# Fitting a nanobody to a Brochothrix lipocalin-like protein

The target is a lipocalin-like domain-containing protein from Brochothrix.

Target sequence: MDDTLKRIEGTWEIVATNFPMWTSGKNHNPQISYSKVSEDSSYLTDTVQFEKNDKIRKIIGTDLYQGGKFIWRGKGILKLLKSEWSVIYLSDDVLMIEFEKSMVTPSGIDVLVRKNSKIDSRQEVSDILLKTNKVEKSTLDELLWLN

Starting nanobody, numbered sequentially along the chain: QVQLVESGGGLVQPGGSLRLSCAASGFSGFPKSRIIMGWFRQAPGQGLEAVAAILVGSGTTYYADSVKGRFTISRDNSKNTLYLQMNSLRAEDTAVYYCAAAVLRDPGSPDYDEYWGQGTLVTVSS

The two are predicted to dock like this:
């Protein structure tokens, strides 16, 4: 966990979620990219990218790593918005994160796989997560699997 | 087309009061549940600071710690006007105050269109 910022960097595809913005069927191929702001920073640049009506859309913010949790803040008007989230599981290829309820978004869970990972099935992702003893099967059963 | 126009700025003495208004137009096509309105300020040499916000649908409000108990955000739905009542003003409240709105593109999503007013100057000085 001390390497969390370095290990989380890169682009991840959301493969399972309970967030309405993804489960609605309106927003496709969601990805999250994380980059360190600088080598010595506890901040990541956070870019959520997806397709809506054949157009690429982006939500840009920053994540401050503090006390084992991340504090997300948006850009511009979204600076009013604060979301707290934490890593439930992190490997080279699988990431599971949990968000607390915010002013405009419900609480929720995303399961992500690193872009271009060789992992290619939901069963493989589920098996990895269940072996950790940190993730209950009932939690995974409540998620919508995308793609 | 969405427009936001601020008024009510000016010079006021410490301890005084001032009420800012923001006339909003062009929102009639959006559900209230998707609209967030707020006030931001920028003091000389400082970054932009969120002052107060209101969720138009629920009426839920947010205030910066520096203004809690002194400032009140409110909205008159019949006039589509956002207000900021500023009481017990201090020198550090001197700033350009901006009205802003975010219109969420989906319920429960931080994906939004943003709209800004031109700003109104508030100066708190003897």
């Amino acid at each position: 966990m001390d390497d969390t910022l370095k290990r989380i960097e890169g682009t991840w595809e959301i493969v399972a979620t309970n967030f309405p913005m993804w489960t609605s069927g309106k927003n496709h191929n969601p990805q999250i990219s994380y980059s360190k702001v600088s080598e010595d920073s506890s901040y990541l640049t956070d870019t959520v990218q997806f397709e809506k009506n054949d157009k690429i859309r982006k939500i840009i913010g920053t994540d401050l790593y503090q006390g084992g949790k991340f504090i997300w803040r948006g850009k511009g008007i979204l600076k009013l918005l604060k979301s707290e989230w934490s890593v439930i599981y992190l490997s080279d290829d699988v990431l599971m994160i949990e968000f607390e309820k915010s002013m405009v978004t419900p609480s929720g869970i995303d399961v992500l796989v690193r872009k271009n990972s060789k992992i290619d099935s939901r069963q493989e992702v589920s098996d990895i997560l269940l072996k950790t003893n940190k993730v209950e099967k009932s939690t995974l059963d409540e998620l919508l699997w995308l793609n | 087309q969405v427009q936001l126009v601020e008024s009510g700025g000016g010079l006021v003495q410490p301890g005084g009061s001032l009420r800012l208004s923001c006339a909003a137009s062009g929102f009639s096509g959006f559900p209230k549940s998707r609209i967030i309105m707020g006030w931001f300020r920028q003091a000389p040499g400082q970054g932009l600071e969120a002052v107060a916000a209101i969720l138009v649908g629920s009426g839920t409000t947010y205030y910066a710690d520096s203004v809690k108990g002194r400032f009140t955000i409110s909205r008159d739905n019949s006039k589509n006007t956002l207000y900021l009542q500023m009481n017990s003003l201090r020198a550090e409240d001197t700033a350009v105050y901006y009205c802003a709105a975010a219109v969420l593109r989906d319920p429960g999503s931080p994906d939004y269109d943003e709209y800004w007013g031109q700003g109104t100057l508030v100066t708190v000085s003897s």

All structures here are computed, and every effect on binding is a prediction that has not been checked by experiment.

## CDR3 and the target's basic residues

What happens when the binder's CDR3 loop takes two alanines, D106A and G108A?

Result: Predicted affinity decreases. Binder Asp106 starts with a hydrogen bond to target Asn27 and a salt bridge to target Lys52, and alanine's methyl group can make neither. The variant has no reliable modelled pose, so the cost could also come from replacing the flexible Gly108.

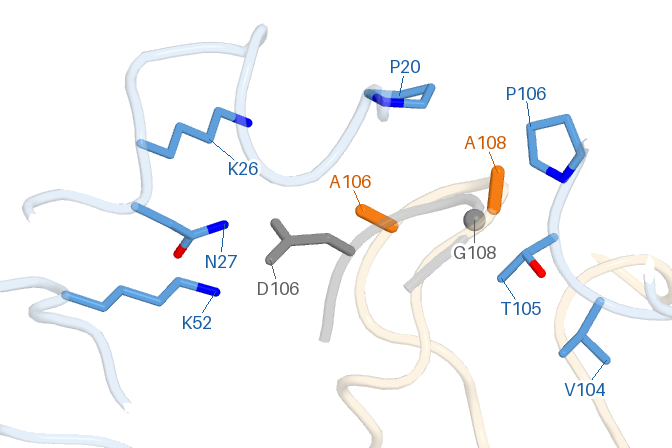
D106A and G108A, with old side chains in gray, new ones in orange, and target residues including Asn27, Lys52 and Pro106 in blue. Each close-up shows one of several predicted models, with close polar atoms joined by dashes; the discussion ignores those that don't recur across predictions.

How does CDR3 respond to R105L and D106E?

Result: Computed binding goes up, and both mutations are carried forward. Binder Arg105 holds a positive charge near target Arg57, so a neutral leucine that only grazes the surface plausibly relieves repulsion. The longer Glu106 keeps the bonds to target Asn27 and Lys52, while binder Pro110 gains contact with target Met21. Either mutation could contribute.

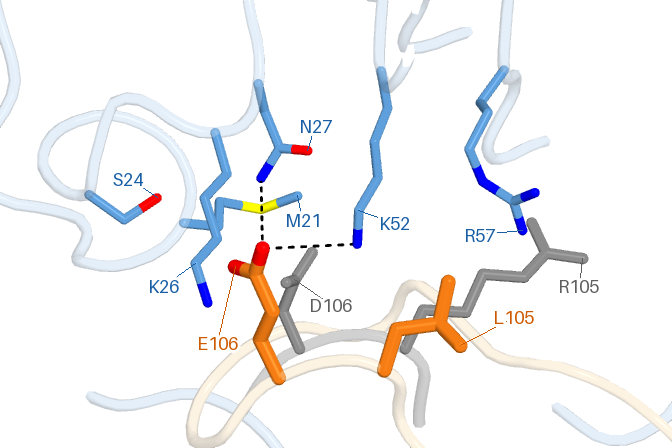
R105L and D106E near target Lys26, Asn27, Lys52 and Arg57.

What about larger side chains elsewhere in CDR3, A101V and D111Y?

Result: This variant is far less likely to bind, by the model, than the best design so far. Binder Asp111 rests against target Phe50 and pairs with target Arg57, whereas binder Ala101 hardly reaches the target. Losing the salt bridge is a reasonable suspect, though there is no dependable pose to inspect.

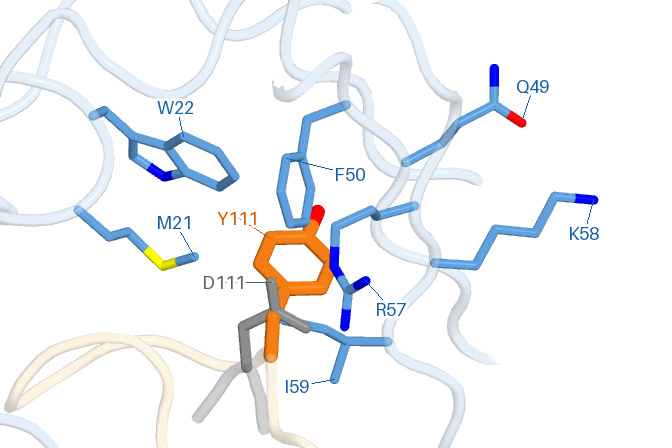
D111Y laid onto the earlier design's pose, near target Phe50, Arg57 and Ile59.

Does it matter if one CDR3 residue shrinks and another grows, with E106S and Y112W?

Result: Predicted affinity decreases sharply. Serine cannot replace binder Glu106's salt bridge to target Lys52. Binder Tyr112 lies against target Leu78 and makes a backbone hydrogen bond to target Arg57, an arrangement that bulkier tryptophan may disturb. The variant cannot be placed with confidence, so both explanations are tentative.

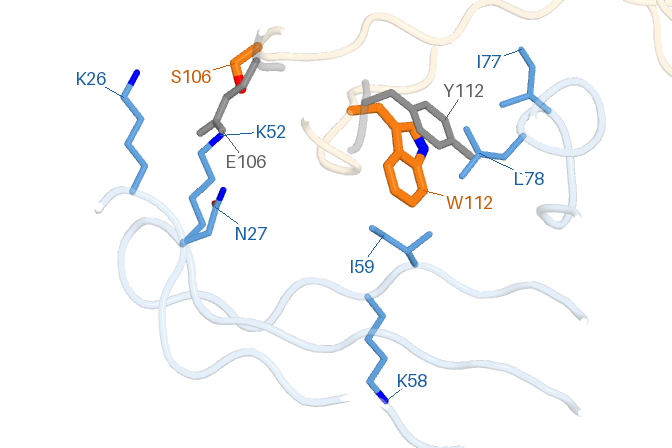
E106S and Y112W with target Asn27, Lys52, Ile77 and Leu78.

## CDR3 and the target's hydrophobic loops

What do the CDR3 mutations L104F and G108Q do together?

Result: The variant underperforms in silico. Binder Leu104 sits against target Val104, but its phenylalanine replacement only skims target Leu78 and Leu81. Binder Gln108 reaches target Pro20 and Pro106, while neighbouring Ser109 loses contact with target Met21. A side chain in place of glycine may change how the loop settles.

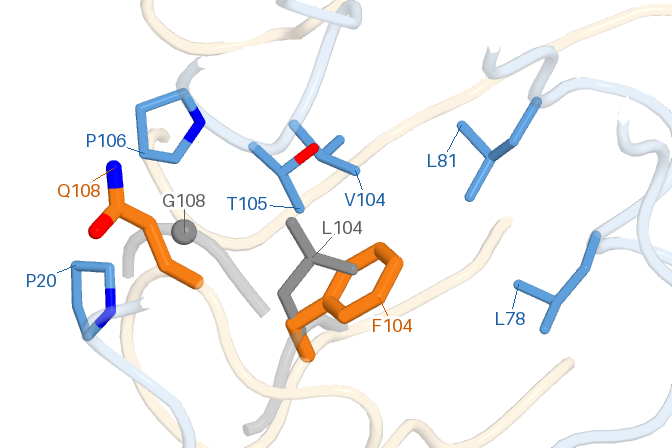
L104F and G108Q among target Pro20, Leu78, Leu81, Val104 and Pro106.

How does CDR3 fare with L105D, G108K and Y112M?

Result: Computed binding goes down. Binder Asp105 adds a salt bridge to target Lys52, and binder Lys108 meets target Pro106. However, binder Met112 keeps the contact with target Leu78 without the backbone hydrogen bond to Arg57, and binder Ser109 again leaves target Met21. These losses may outweigh the new charge pair.

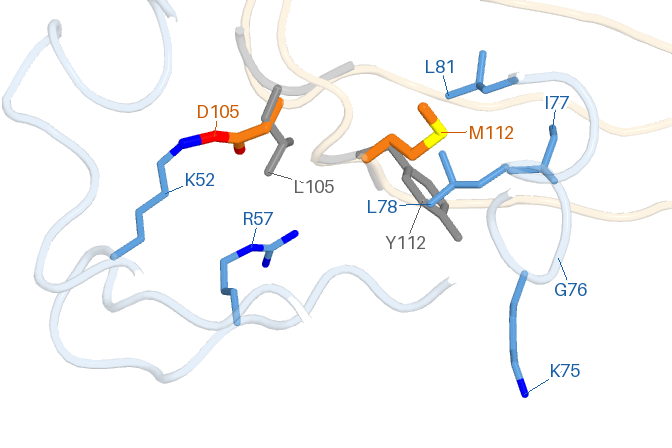
L105D and Y112M beside target Lys52, Arg57, Ile77 and Leu78.

What if L104F in CDR3 is paired with G57S in CDR2?

Result: Predicted affinity increases, making this the best design so far. Binder Phe104 now nestles against target Leu78, Leu81 and Val104, where leucine engages only Val104. Binder Ile36 also gains target Ile77, and binder Tyr62 moves from target Met103 to Lys79 and Leu80. Binder position 57 has no lasting contact before or after, so the broad ring covering hydrophobic side chains is the likelier contributor. By inference, G108Q may have been the problem in the earlier pairing.

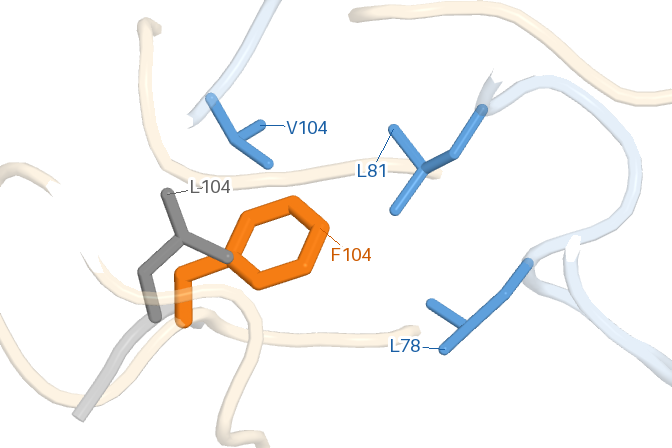
L104F with target Leu78, Leu81 and Val104.

What is the effect of K32L in CDR1 and V103I in CDR3?

Result: Computed binding is essentially unchanged, and the variant is not kept. Neither binder position maintains contact with the target, with the old side chain or the new one, so the added hydrophobic surface has no apparent partner there.

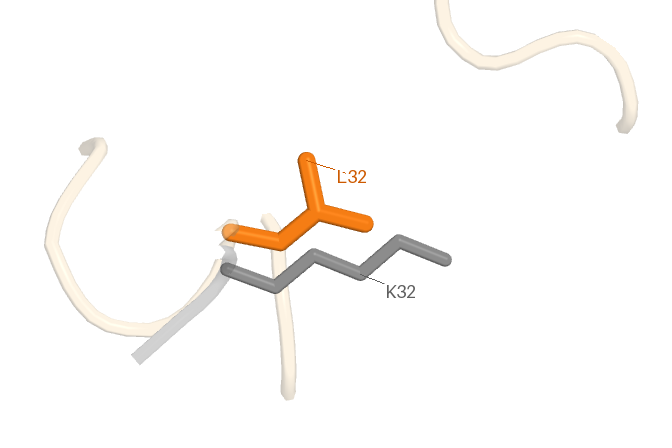
K32L, with no target residue close enough to be drawn.

Where do A102L, L105K and Y112E, all in CDR3, take the design?

Result: It becomes much less likely to bind, by the model. No trustworthy pose emerges, but the old contacts suggest reasons. Leucine may crowd the spot where binder Ala102 meets target Ile77, lysine returns positive charge near target Lys52 and Arg57, and glutamate puts a charge where tyrosine covers target Leu78.

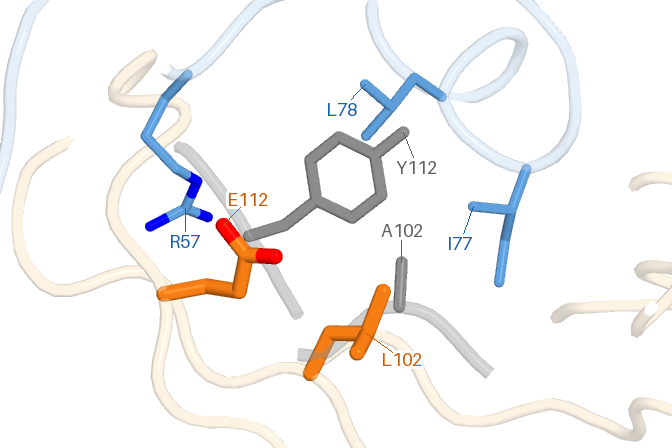
A102L and Y112E near target Arg57, Ile77 and Leu78.

What follows from reworking CDR3 with F104R, S109G and P110L?

Result: Computed binding goes down steeply. Binder Arg104 touches target Val104 and hydrogen bonds to its backbone, but gives up the ring's contacts with target Leu78 and Leu81. Binder Leu110 keeps target Thr105 while trading Met21 and Ile59 for Trp72, and the whole pose shifts. Binder position 109 stays at the margin, although adding glycine while removing proline may loosen the loop.

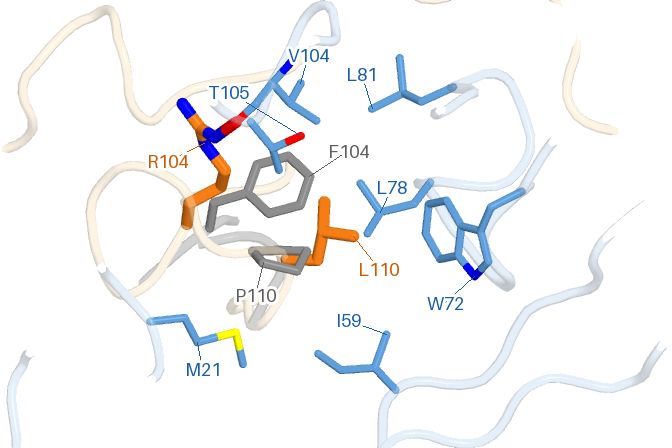
F104R and P110L among target Met21, Trp72, Leu78, Leu81, Val104 and Thr105.

## Across the three binding loops

How does one mutation in each loop play out, with G38Y in CDR1, Y62I in CDR2 and G108M in CDR3?

Result: The variant underperforms the best design so far in silico. Binder Tyr38 leans on target Ile77 and hydrogen bonds to its backbone, binder Ile62 exchanges target Lys79 for Met103, and binder Met108 reaches target Phe19, Pro20 and Pro106. Yet the pose moves, separating binder Ile36 from target Ile77 and binder Phe104 from target Leu81. Filling the space beside glycines may displace existing packing.

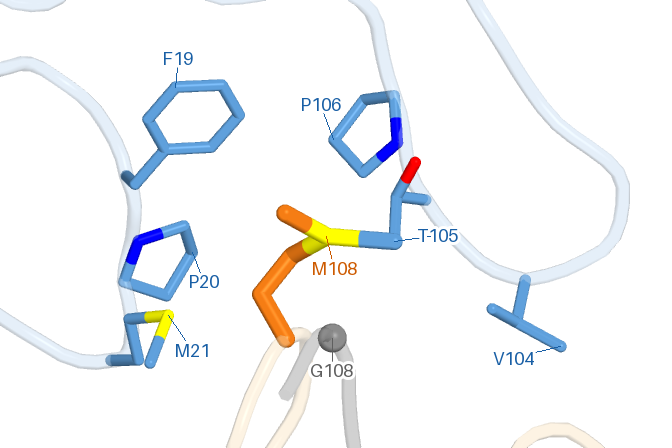
G108M beside target Phe19, Pro20 and Pro106.

What does the CDR3 pair L105D and S109V do?

Result: Predicted affinity decreases greatly. Locally the chemistry looks suitable, with binder Asp105 forming a salt bridge to target Lys52 and binder Val109 meeting target Met21. The cost may lie farther away, where binder Ile36, Leu55 and Tyr62 lose target Ile77, Met103 and Lys79, respectively.

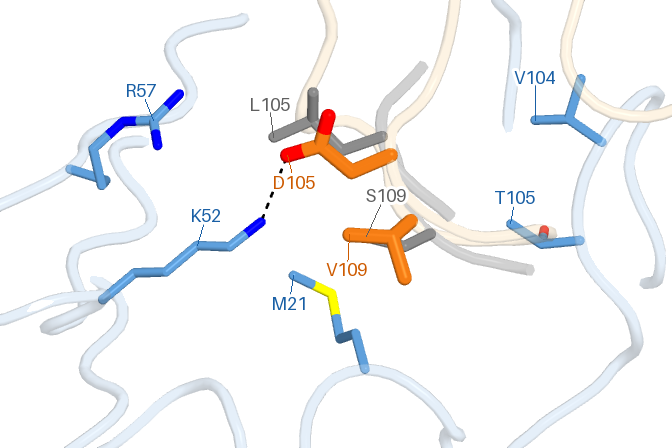
L105D and S109V with target Met21, Lys52 and Arg57.

What happens when K32L in CDR1 joins A101F and P110L in CDR3?

Result: This variant outperforms the best design so far in silico, and all three mutations are kept. Binder Pro110 contacts target Met21, Ile59 and Thr105, whereas leucine settles against target Val104 and Thr105. Binder Leu55, Ser109 and Tyr112 also gain target Leu80, Met21 and Ile77, respectively, suggesting a closer hydrophobic fit. Binder Leu32 and Phe101 make no persistent target contact but could act indirectly. Since P110L also appears in a much poorer variant, its value may depend on its neighbours.

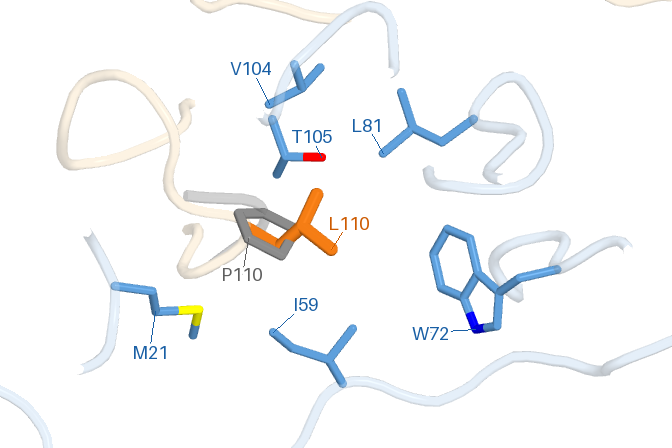
P110L near target Met21, Ile59, Val104 and Thr105.

How do G38F in CDR1 and F104I in CDR3 affect that design?

Result: Computed binding goes far down. Binder Phe38 reaches target Ile77, but binder Ile36 loses both Ile77 and Leu81 on the target. Binder Ile104 has no stable contact where phenylalanine spans target Leu78 and Leu81. This suggests that reach and shape matter there as well as hydrophobicity, though added bulk at binder position 38 may share the blame.

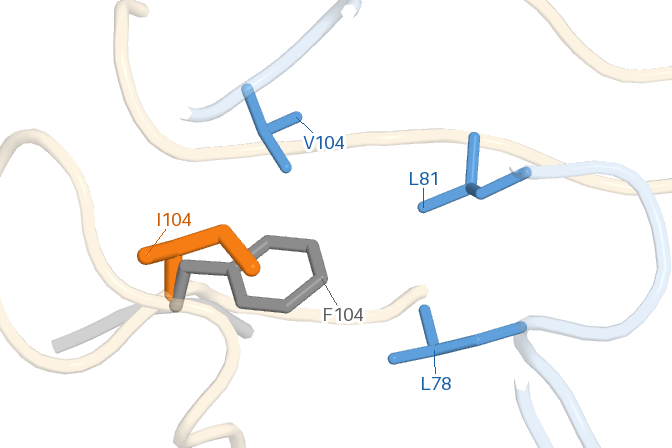
F104I with target Leu78, Leu81 and Val104.

## The acidic side chains of CDR3

What comes of two small chemical changes in CDR3, E106Q and G108A?

Result: The variant is much less likely to bind, by the model. In the best design so far, binder Glu106 lies along target Lys26 and forms a salt bridge with it. Glutamine is similar in size but neutral, and only brushes that lysine. Binder Ala108 adds contacts with target Pro20 and Pro106, so the lost charge, the lost glycine or both could be responsible.

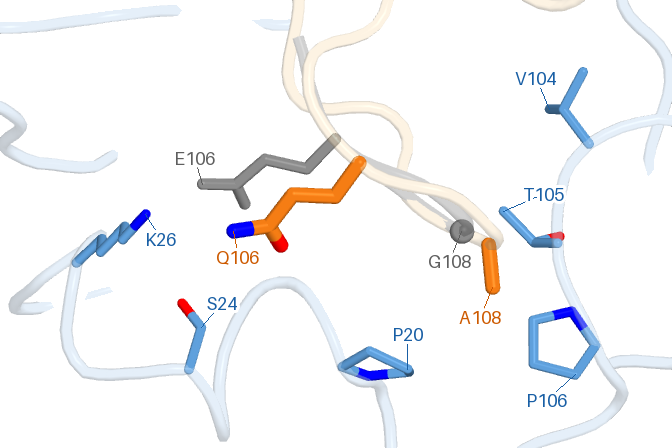
E106Q and G108A near target Pro20, Ser24, Lys26 and Pro106.

And the neighbouring CDR3 mutations D111R and Y112W?

Result: Predicted affinity decreases by a wide margin. Binder Asp111 now forms salt bridges with both Lys52 and Arg57 of the target, so arginine would be expected to turn attraction into repulsion. Tryptophan may also upset binder Tyr112's fit against target Ile77 and Leu78. The pose is too uncertain to show the new contacts.

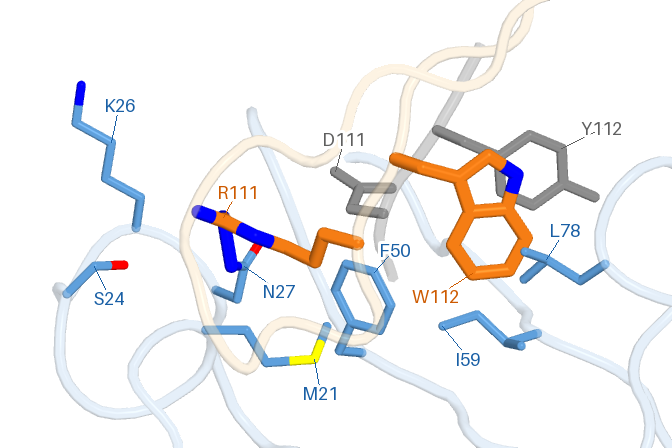
D111R and Y112W with target Lys26, Phe50, Ile59 and Leu78.

## Around target Leu78 and Leu81

What is the effect of shorter side chains, I36V in CDR1 and F104S in CDR3?

Result: The variant underperforms heavily in silico. Binder Val36 keeps target Ile77 but no longer reaches Leu81, and the binder's small, polar Ser104 loses both target Leu78 and Leu81. Each mutation takes cover away from the same hydrophobic patch, which probably explains the drop.

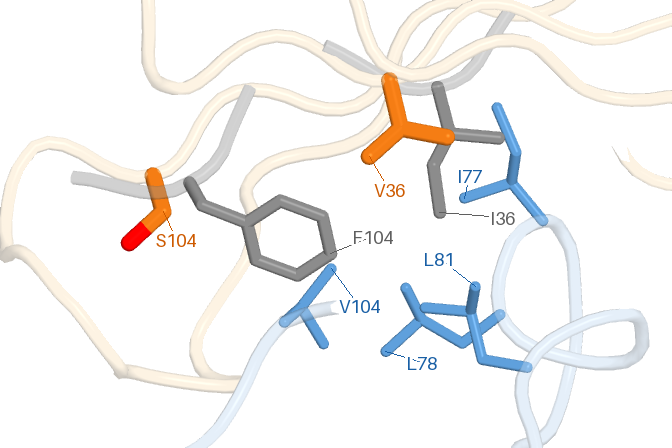
I36V and F104S beside target Ile77, Leu78, Leu81 and Val104.

How does the binder fare with T61K in CDR2 and F104R in CDR3?

Result: Computed binding goes down sharply. Binder Arg104 again hydrogen bonds to the backbone of target Val104 instead of covering Leu78 and Leu81, and binder Ile36 loses target Ile77 and Leu81. Binder Lys61 gives up only threonine's glancing contact with target Leu80, so the arginine is the likelier cause.

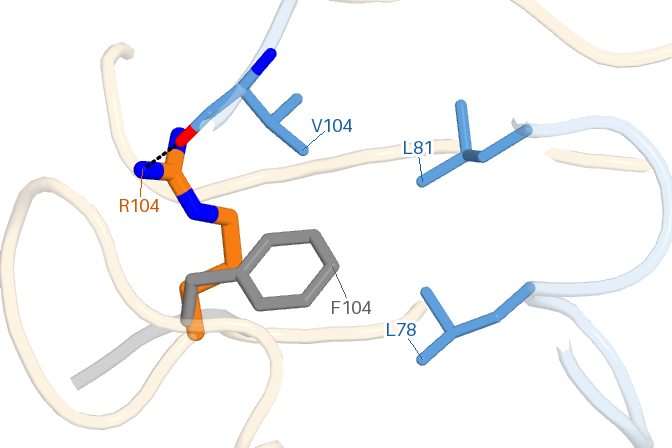
F104R near target Leu78, Leu81 and Val104.

## The whole interface

The best design overall carries K32L, G57S, A101F, L104F, R105L, D106E and P110L. Its interface is modelled with confidence, and it far outperforms the starting nanobody in silico.

Final sequence: QVQLVESGGGLVQPGGSLRLSCAASGFSGFPLSRIIMGWFRQAPGQGLEAVAAILVSSGTTYYADSVKGRFTISRDNSKNTLYLQMNSLRAEDTAVYYCAFAVFLEPGSLDYDEYWGQGTLVTVSS

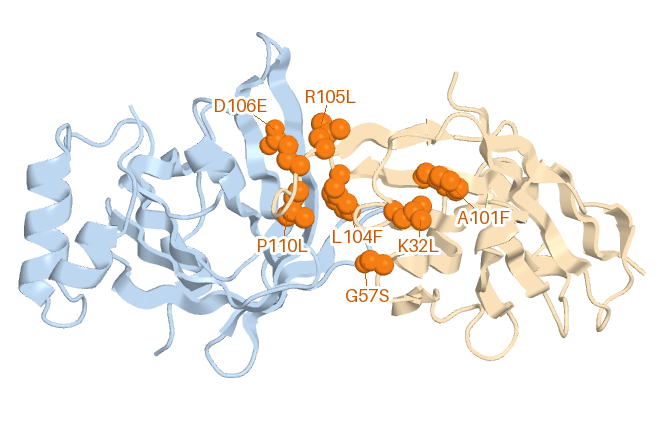
The final complex, with the target in pale blue, the binder in pale orange, and side chains that differ from the start as orange spheres.

The predictions favor a binder that covers the target's hydrophobic loops. Binder Phe104 and Tyr112 supply aromatic rings for target Ile77, Leu78 and Leu81, supported by binder Ile36, Ala102 and framework Phe40. In CDR2, Leu55 and Tyr62 cover target Leu80, while CDR3's Leu110 offers a nonpolar partner for target Val104 and Thr105.

They also favor acids facing the target's basic residues: binder Glu106 for target Lys26, binder Asp111 for target Lys52 and Arg57, and binder Asp113 for that same arginine. Binder position 105 does best with neutral leucine among the variants tried.

Because the mutations come in groups, the warnings are inferences. The predictions lean against removing the binder's acids at 106 and 111, placing positive charge at 105, replacing Phe104 or Tyr112, and adding side chains at Gly38 or Gly108. They favor new contacts that leave the hydrophobic cover and the charge pairing largely intact.